# Editing a nanobody against a DUF6924 protein

The target is a DUF6924 domain-containing protein from Aliiroseovarius.

Target sequence: MEDTTPFVRTDFSDSSKWKALLEEVSTENEMGFRAFVEPISDSRFDSADPVDVAHEYADAVVVFVVDVHTIQTGEVLCLNGEAPTEQIRAKAKDLWVVENNLSIGNLLFDELVEQVGEDGVLQSLEL

Starting nanobody, numbered sequentially: DVQLQESGGGLVQAGGSLRLSCAASGSIFKLAPMGWWRQAPGKEREFVARIMGGVDIALADSVKGRFTISIDSAENTLALQMNRLKPEDTAVYYCFAFTVGFYWGQGTQVTVSS

The predicted pose of the binder on its target:
Amino acid sequence: MEDTTPFVRTDFSDSSKWKALLEEVSTENEMGFRAFVEPISDSRFDSADPVDVAHEYADAVVVFVVDVHTIQTGEVLCLNGEAPTEQIRAKAKDLWVVENNLSIGNLLFDELVEQVGEDGVLQSLEL
Amino acid sequence: DVQLQESGGGLVQAGGSLRLSCAASGSIFKLAPMGWWRQAPGKEREFVARIMGGVDIALADSVKGRFTISIDSAENTLALQMNRLKPEDTAVYYCFAFTVGFYWGQGTQVTVSS
């Protein structure tokens, strides 16, 4: 059963990039996959600590945060909903890997952590 | 870890039907995202269908209403039922699965004669 994952804006400097990122993660790729996210653009989260953001969504398996780093690089912050200090980055084009597999229970967050490089970014699949 | 093998391809006249199967060996999860791609000679790969969580289905527009994707959990196989086949459906069909890695089968040829 699919449900939506919080996709929370914490950088409000560039609404065009926010909208473009949201569109990219929500659009089916060549394999027919997309992330299923609930966009949250509430100014109370402006520059918020992502761990505090994740605590607002305690029922979520994972919380996505679009921060200043995301705006600059396209790399979305992904926080383990059960343990929000456990975090990875994922490129927008790969966010479906994180969202789909965690939401359907195919993978655990720790298994995704094993797929990140030294920079903390989920390694893209070779297709 | 996961090995995929397609079967069920062949030659069929336009308007006919074929059923492709994809058998999985090794560790595979019934919930894993799985699907089918196809590639005709000289053309780019084309998405056909995928299933996720055993029930979340997406089909390419070109095959909607004609193709059905399913999982037979008792046999641990992925199936693609192809009805009302057209010559433009001619291609090598590949199944795929995503778990920790991304896996493809060897492909099965489908040829649709006019």

All structures and binding effects here are computed, and none has been tested by experiment.

## 1. What does Arg50Val do in CDR2?

It is predicted to impair binding, so the starting design remains the parent. Arg50 hydrogen-bonds to the backbone of target Gly32 and rests against target Phe33. With valine, no reliable pose emerges, probably because its short side chain cannot supply that bond.

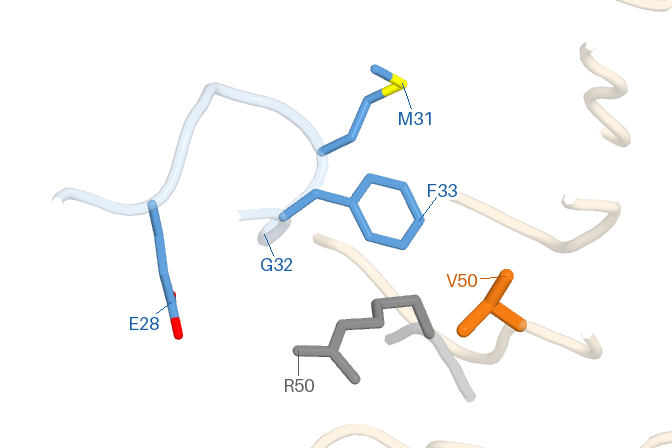
Arg50Val beside target Met31, Gly32 and Phe33, with the old side chain gray, the new orange and the target's residues blue. In every panel, a dashed line is a polar contact in that particular model; a bond that most other predictions lack is treated as absent in the text.

## 2. How does Ala58Tyr fare?

This candidate is predicted to bind better and becomes the parent. In CDR2, alanine only grazes target Glu28 and Gly32, whereas tyrosine lies against Met31 and Gly32, plausibly covering that loop with its broad ring. Binder Arg50 also gains a hydrogen bond to target Met31's backbone, and binder Leu31 meets target Ile104.

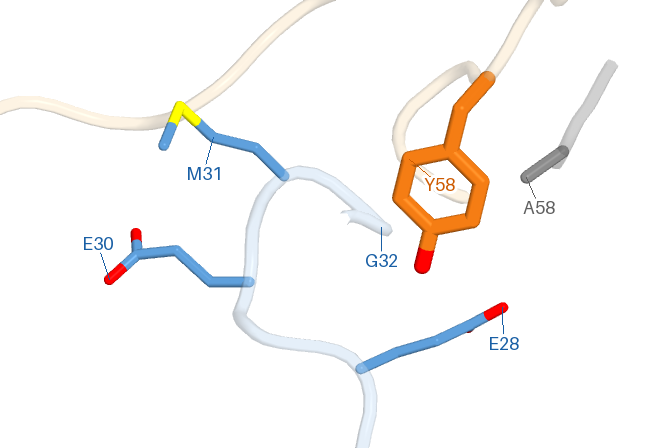
Ala58Tyr beside target Glu28, Met31 and Gly32.

## 3. What happens with Ala32Asp, Arg50Ile and Phe98Pro?

The candidate is far inferior by the score and is dropped. No dependable pose remains. The edits remove Arg50's hydrogen-bonding group and the CDR3 ring that meets target Val97, Asn101 and Leu125, while adding a charge near target Asn106. Any of these could contribute.

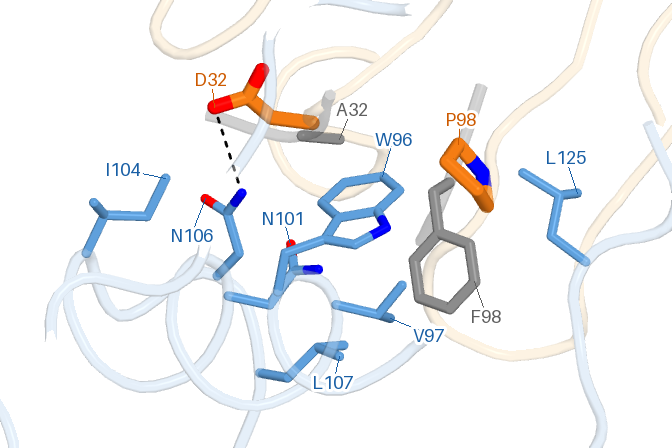
Phe98Pro and Ala32Asp near target Val97, Asn101, Asn106 and Leu125.

## 4. What do Phe96Tyr, Phe98Leu and Gly101Ser do in CDR3?

Together they are predicted to impair binding, and the parent stays. Tyr96 only brushes target Met31, which phenylalanine pressed against. Leu98 reaches target Trp96 and keeps Leu125, but loses Val97, Asn101 and a backbone hydrogen bond to Asn106. Ser101 adds little, so thinner packing may be responsible.

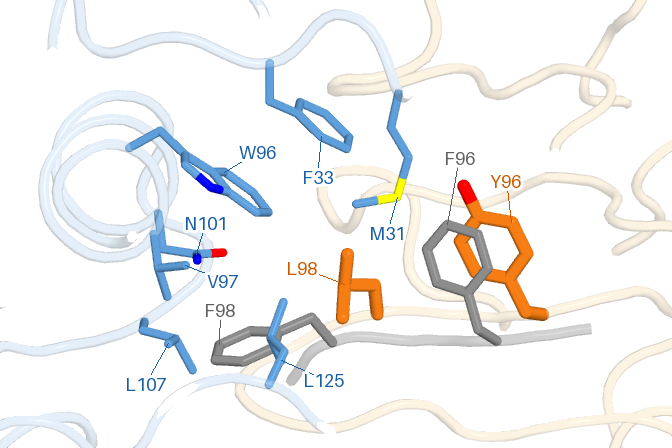
Phe98Leu and Phe96Tyr near target Met31, Trp96 and Leu125.

## 5. What about Phe98Ile alone?

Predicted binding is about unchanged, and the parent is kept. Isoleucine touches target Trp96 in place of Val97, Asn101, Asn106 and Leu125. Position 98 apparently can do without an aromatic ring.

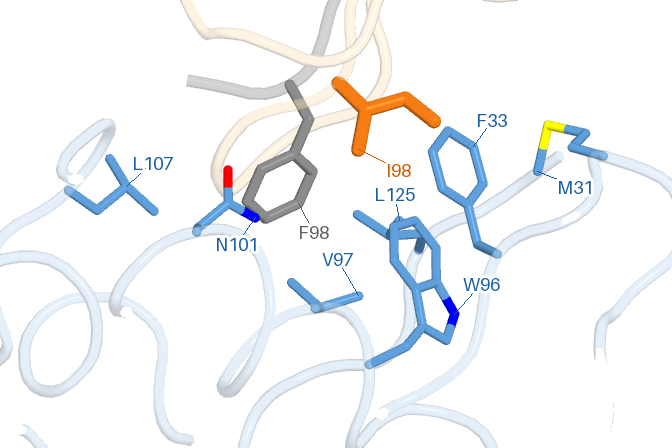
Phe98Ile near target Trp96, Val97, Asn101 and Leu125.

## 6. How do Lys30Ser and Ala32Leu fare in CDR1?

The candidate is predicted to bind worse and is set aside. Neither residue at position 30 holds a steady contact, and Leu32, like alanine, merely skims target Asn106. Binder Leu31 loses target Ile104, which may outweigh the contacts gained in CDR3.

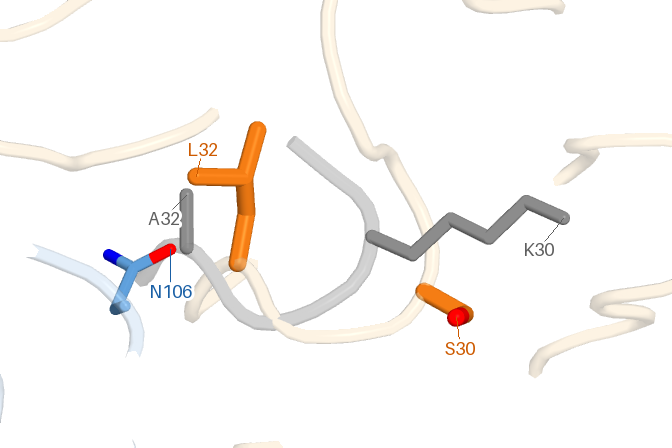
Ala32Leu and Lys30Ser with target Asn106.

## 7. What if Ala32Leu comes with Thr99Asn?

This pair is inferior by the score, so the parent stands. Threonine's faint contacts with target Asn106 and Leu107 vanish, and Leu32 gains nothing. Binder Leu31 again loses target Ile104, suggesting that the added leucine disturbs CDR1 in this parent.

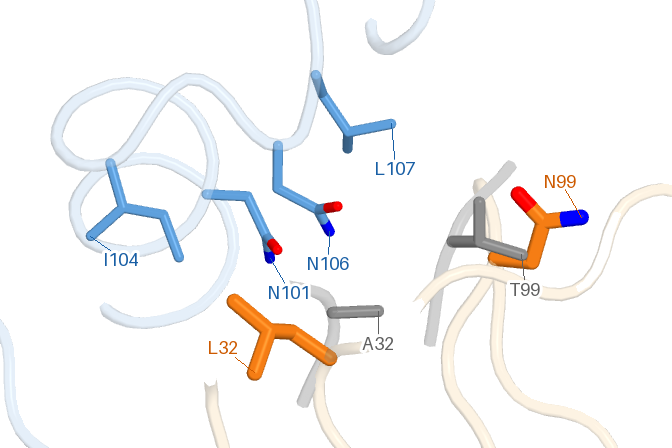
Ala32Leu and Thr99Asn near target Ile104, Asn106 and Leu107.

## 8. What does Tyr58Gln do?

It is predicted to impair binding greatly and is discarded. Tyrosine covers target Met31 and Gly32, while the glutamine candidate cannot be placed reliably. A flexible amide seems a poor substitute for a flat ring here.

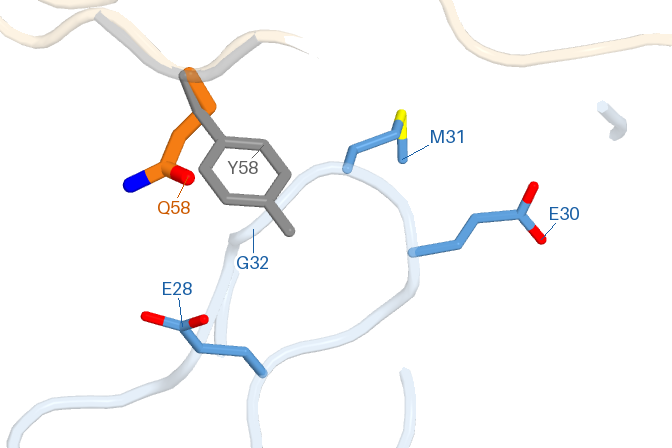
Tyr58Gln laid onto the parent's pose, beside target Met31 and Gly32.

## 9. What comes of Leu31Phe with Gly101His?

The candidate is predicted to bind worse, and neither edit is kept. Binder Phe31 retains target Ile104 but gives up Asn106. His101 hydrogen-bonds to target Gln115, which glycine hardly reached, so a new hydrogen bond does not guarantee a better design.

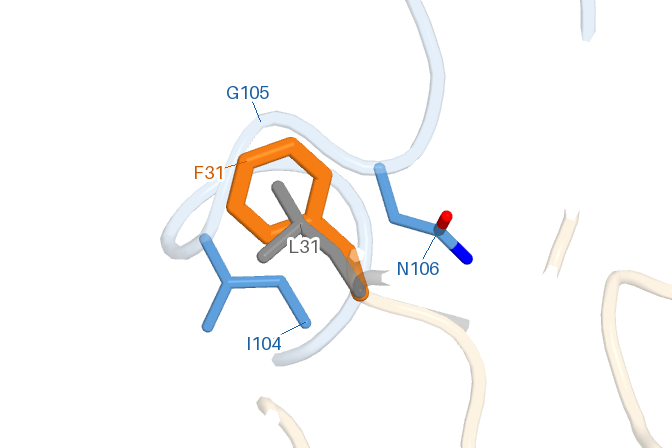
Leu31Phe beside target Ile104, Gly105 and Asn106.

## 10. How do Ala32Leu, Gly101Leu and Phe102Ile combine?

They are roughly level by the score, leaving the parent in place. Leu101 settles against target Gln115, while Ile102 loosens phenylalanine's hold on target Leu125 and Leu127. Leu32 remains peripheral, and binder Leu31 loses target Ile104. Gains and losses may cancel.

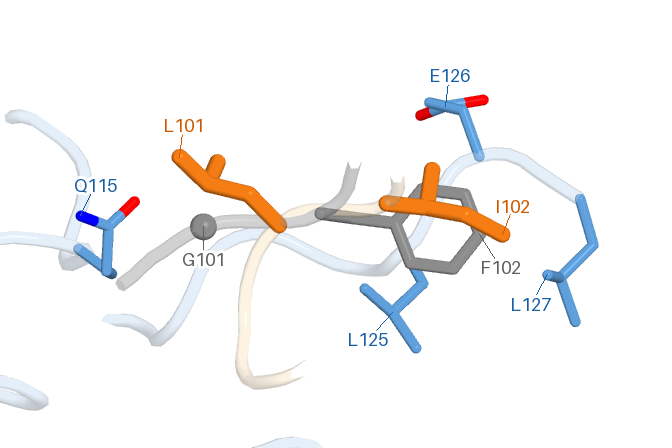
Phe102Ile and Gly101Leu near target Gln115, Leu125 and Leu127.

## 11. What happens with Met52Leu and Thr99Asn?

They are predicted to improve binding, and both enter the parent. In CDR2, Leu52 keeps target Asn100 and Ile104 and exchanges Phe33 for Met1. Binder Pro33 also reaches target Ile104, though Arg50 loses its bond to target Met31. Asn99 has no steady contact, making leucine the likelier contributor, but neither edit is tested alone.

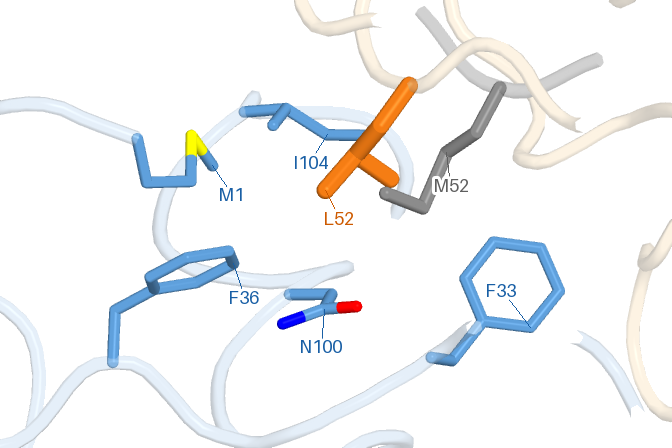
Met52Leu among target Met1, Phe33, Asn100 and Ile104.

## 12. What does Phe98Leu do by itself?

The candidate is inferior by the score and is dropped. Leucine keeps target Trp96 and Leu125 but loses Val97 and Asn101. Isoleucine lost those two without evident cost in the previous parent, so the contacts alone do not explain this result.

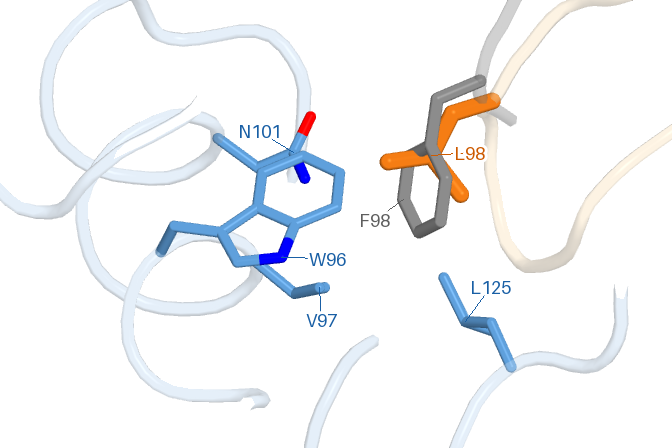
Phe98Leu near target Trp96, Val97, Asn101 and Leu125.

## 13. What about Leu52Phe, Gly53Asn and Phe102Leu?

This candidate is predicted to bind worse, and the parent stays. Phe52 trades target Met1 for Phe33, and Asn53 makes firmer contact with target Ile104. However, Leu102 meets only target Leu125, where phenylalanine spanned Met31, Phe33, Trp96 and Leu127. That lost hydrophobic coverage is one possible cause.

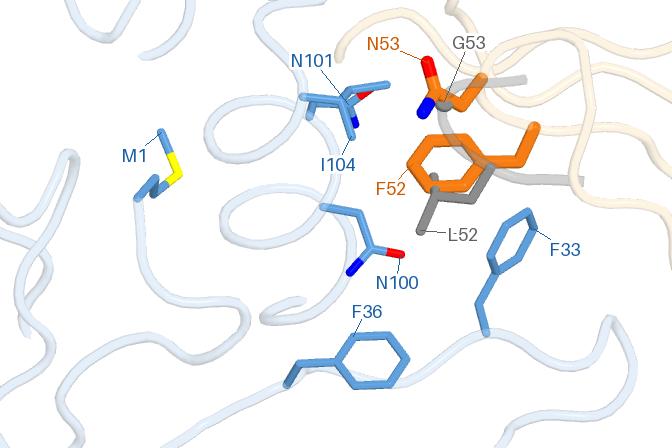
Leu52Phe and Gly53Asn near target Phe33, Asn100 and Ile104.

## 14. How do Tyr58Arg and Phe96Ser fare?

They are far inferior by the score and are discarded. In the parent, Tyr58 lies against target Glu28 and Gly32, and Phe96 against target Met31 and Phe33. With both rings replaced by polar groups, no trustworthy pose is found, perhaps because this loop needs nonpolar cover.

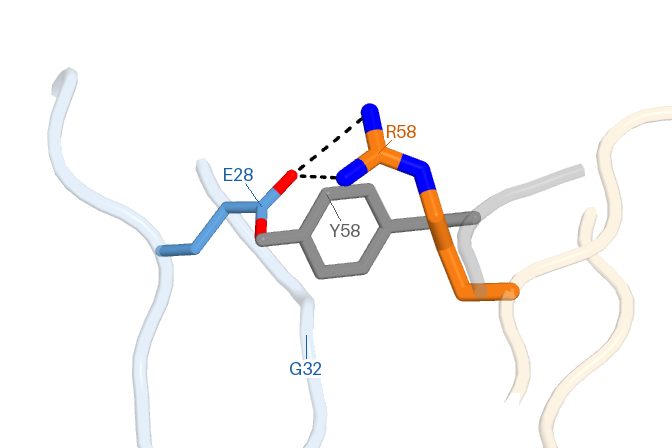
Tyr58Arg beside target Glu28 and Gly32.

## 15. What if Ala32Leu comes with Pro33Ala?

The candidate is predicted to bind better and becomes the parent. The pose shifts: where Ala32 only grazed target Asn106, Leu32 nestles against helical Asn100, Asn101 and Ile104. Binder Ala33 keeps only target Phe33 of proline's partners. Binder Lys30 now forms a salt bridge with target Glu111 and a backbone hydrogen bond to Asn106, and touches Leu107. Removing the rigid proline may let CDR1 seat a leucine that previously found little to touch.

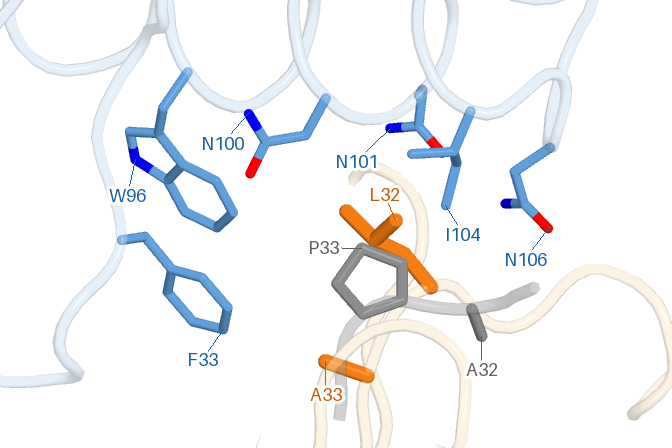
Pro33Ala and Ala32Leu near target Phe33, Asn100, Asn101 and Ile104.

## 16. What comes of Leu32Phe with Phe96Lys?

The pair is predicted to impair binding severely and is not kept. The candidate has no reliable pose. Phenylalanine may be too bulky for leucine's place against target Asn100, Asn101 and Ile104, and lysine brings a charge near target Met31. The two effects cannot be separated.

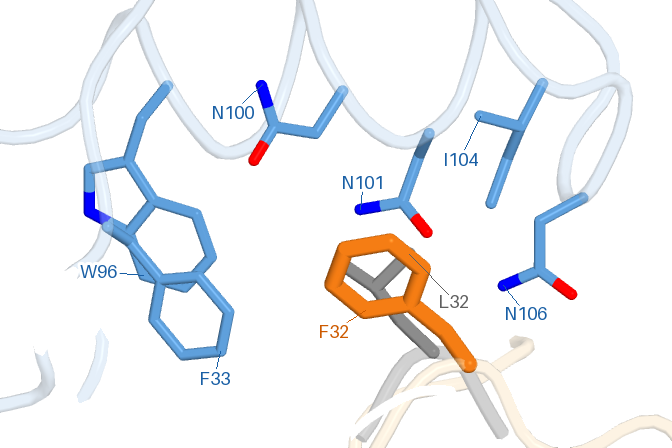
Leu32Phe near target Asn100, Asn101 and Ile104.

## 17. How do Phe29Met, Phe98Ile and Phe102Ile combine?

They are superior by the score, and all are kept. Ile98 retains target Trp96 and Leu125 and swaps Val97 for Phe33. Ile102 retains target Leu125 and swaps Met31 and Leu127 for Glu126. Met29, like phenylalanine, only skims target Asn106. Binder Leu32 gains target Trp96 and binder Phe96 gains target Met31, so smaller side chains may let their neighbors fit closer, though no single edit can be credited.

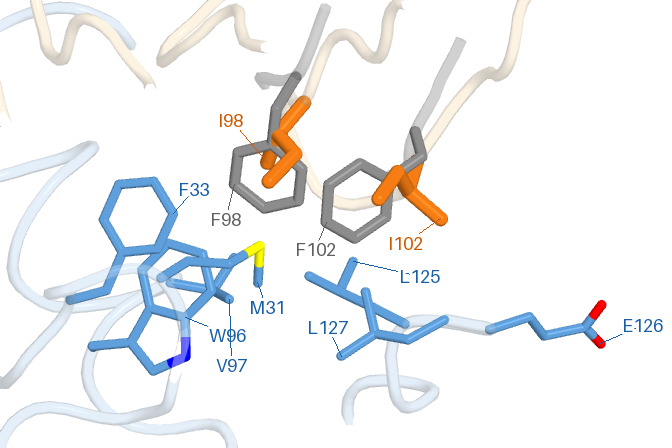
Phe102Ile and Phe98Ile near target Phe33, Trp96, Leu125 and Glu126.

## What does this target want from a binder?

Candidate 17 is the best overall and is predicted to bind far better than the start. It carries Phe29Met, Ala32Leu, Pro33Ala, Met52Leu, Ala58Tyr, Phe98Ile, Thr99Asn and Phe102Ile.

Final sequence: DVQLQESGGGLVQAGGSLRLSCAASGSIMKLLAMGWWRQAPGKEREFVARILGGVDIYLADSVKGRFTISIDSAENTLALQMNRLKPEDTAVYYCFAINVGIYWGQGTQVTVSS

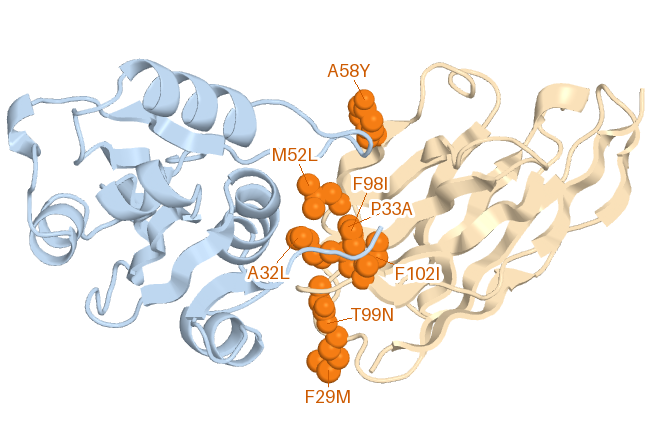
The final complex, with the target pale blue, the binder pale orange and side chains that differ from the start as orange spheres.

At the target's Met31–Phe33 loop, the predictions favor arginine at binder position 50 for hydrogen bonds to the backbone and tyrosine at 58 for cover, supported by nonpolar Trp37, Phe47, Leu52 and Phe96.

Against the target's Trp96–Ile104 stretch, they favor leucine at binder position 32 when paired with alanine at 33, an arrangement in which Lys30 reaches target Glu111. Around target Leu125, they favor isoleucines at binder positions 98 and 102, introduced together with Met29, while framework Arg45 and Trp104 hydrogen-bond to the backbone of the target's tail.

The predictions argue against valine at binder position 50, glutamine at 58 and leucine at 98. They also disfavor combinations that put polar or charged residues at 96, or aspartate or phenylalanine at 32, although those edits are never tested alone.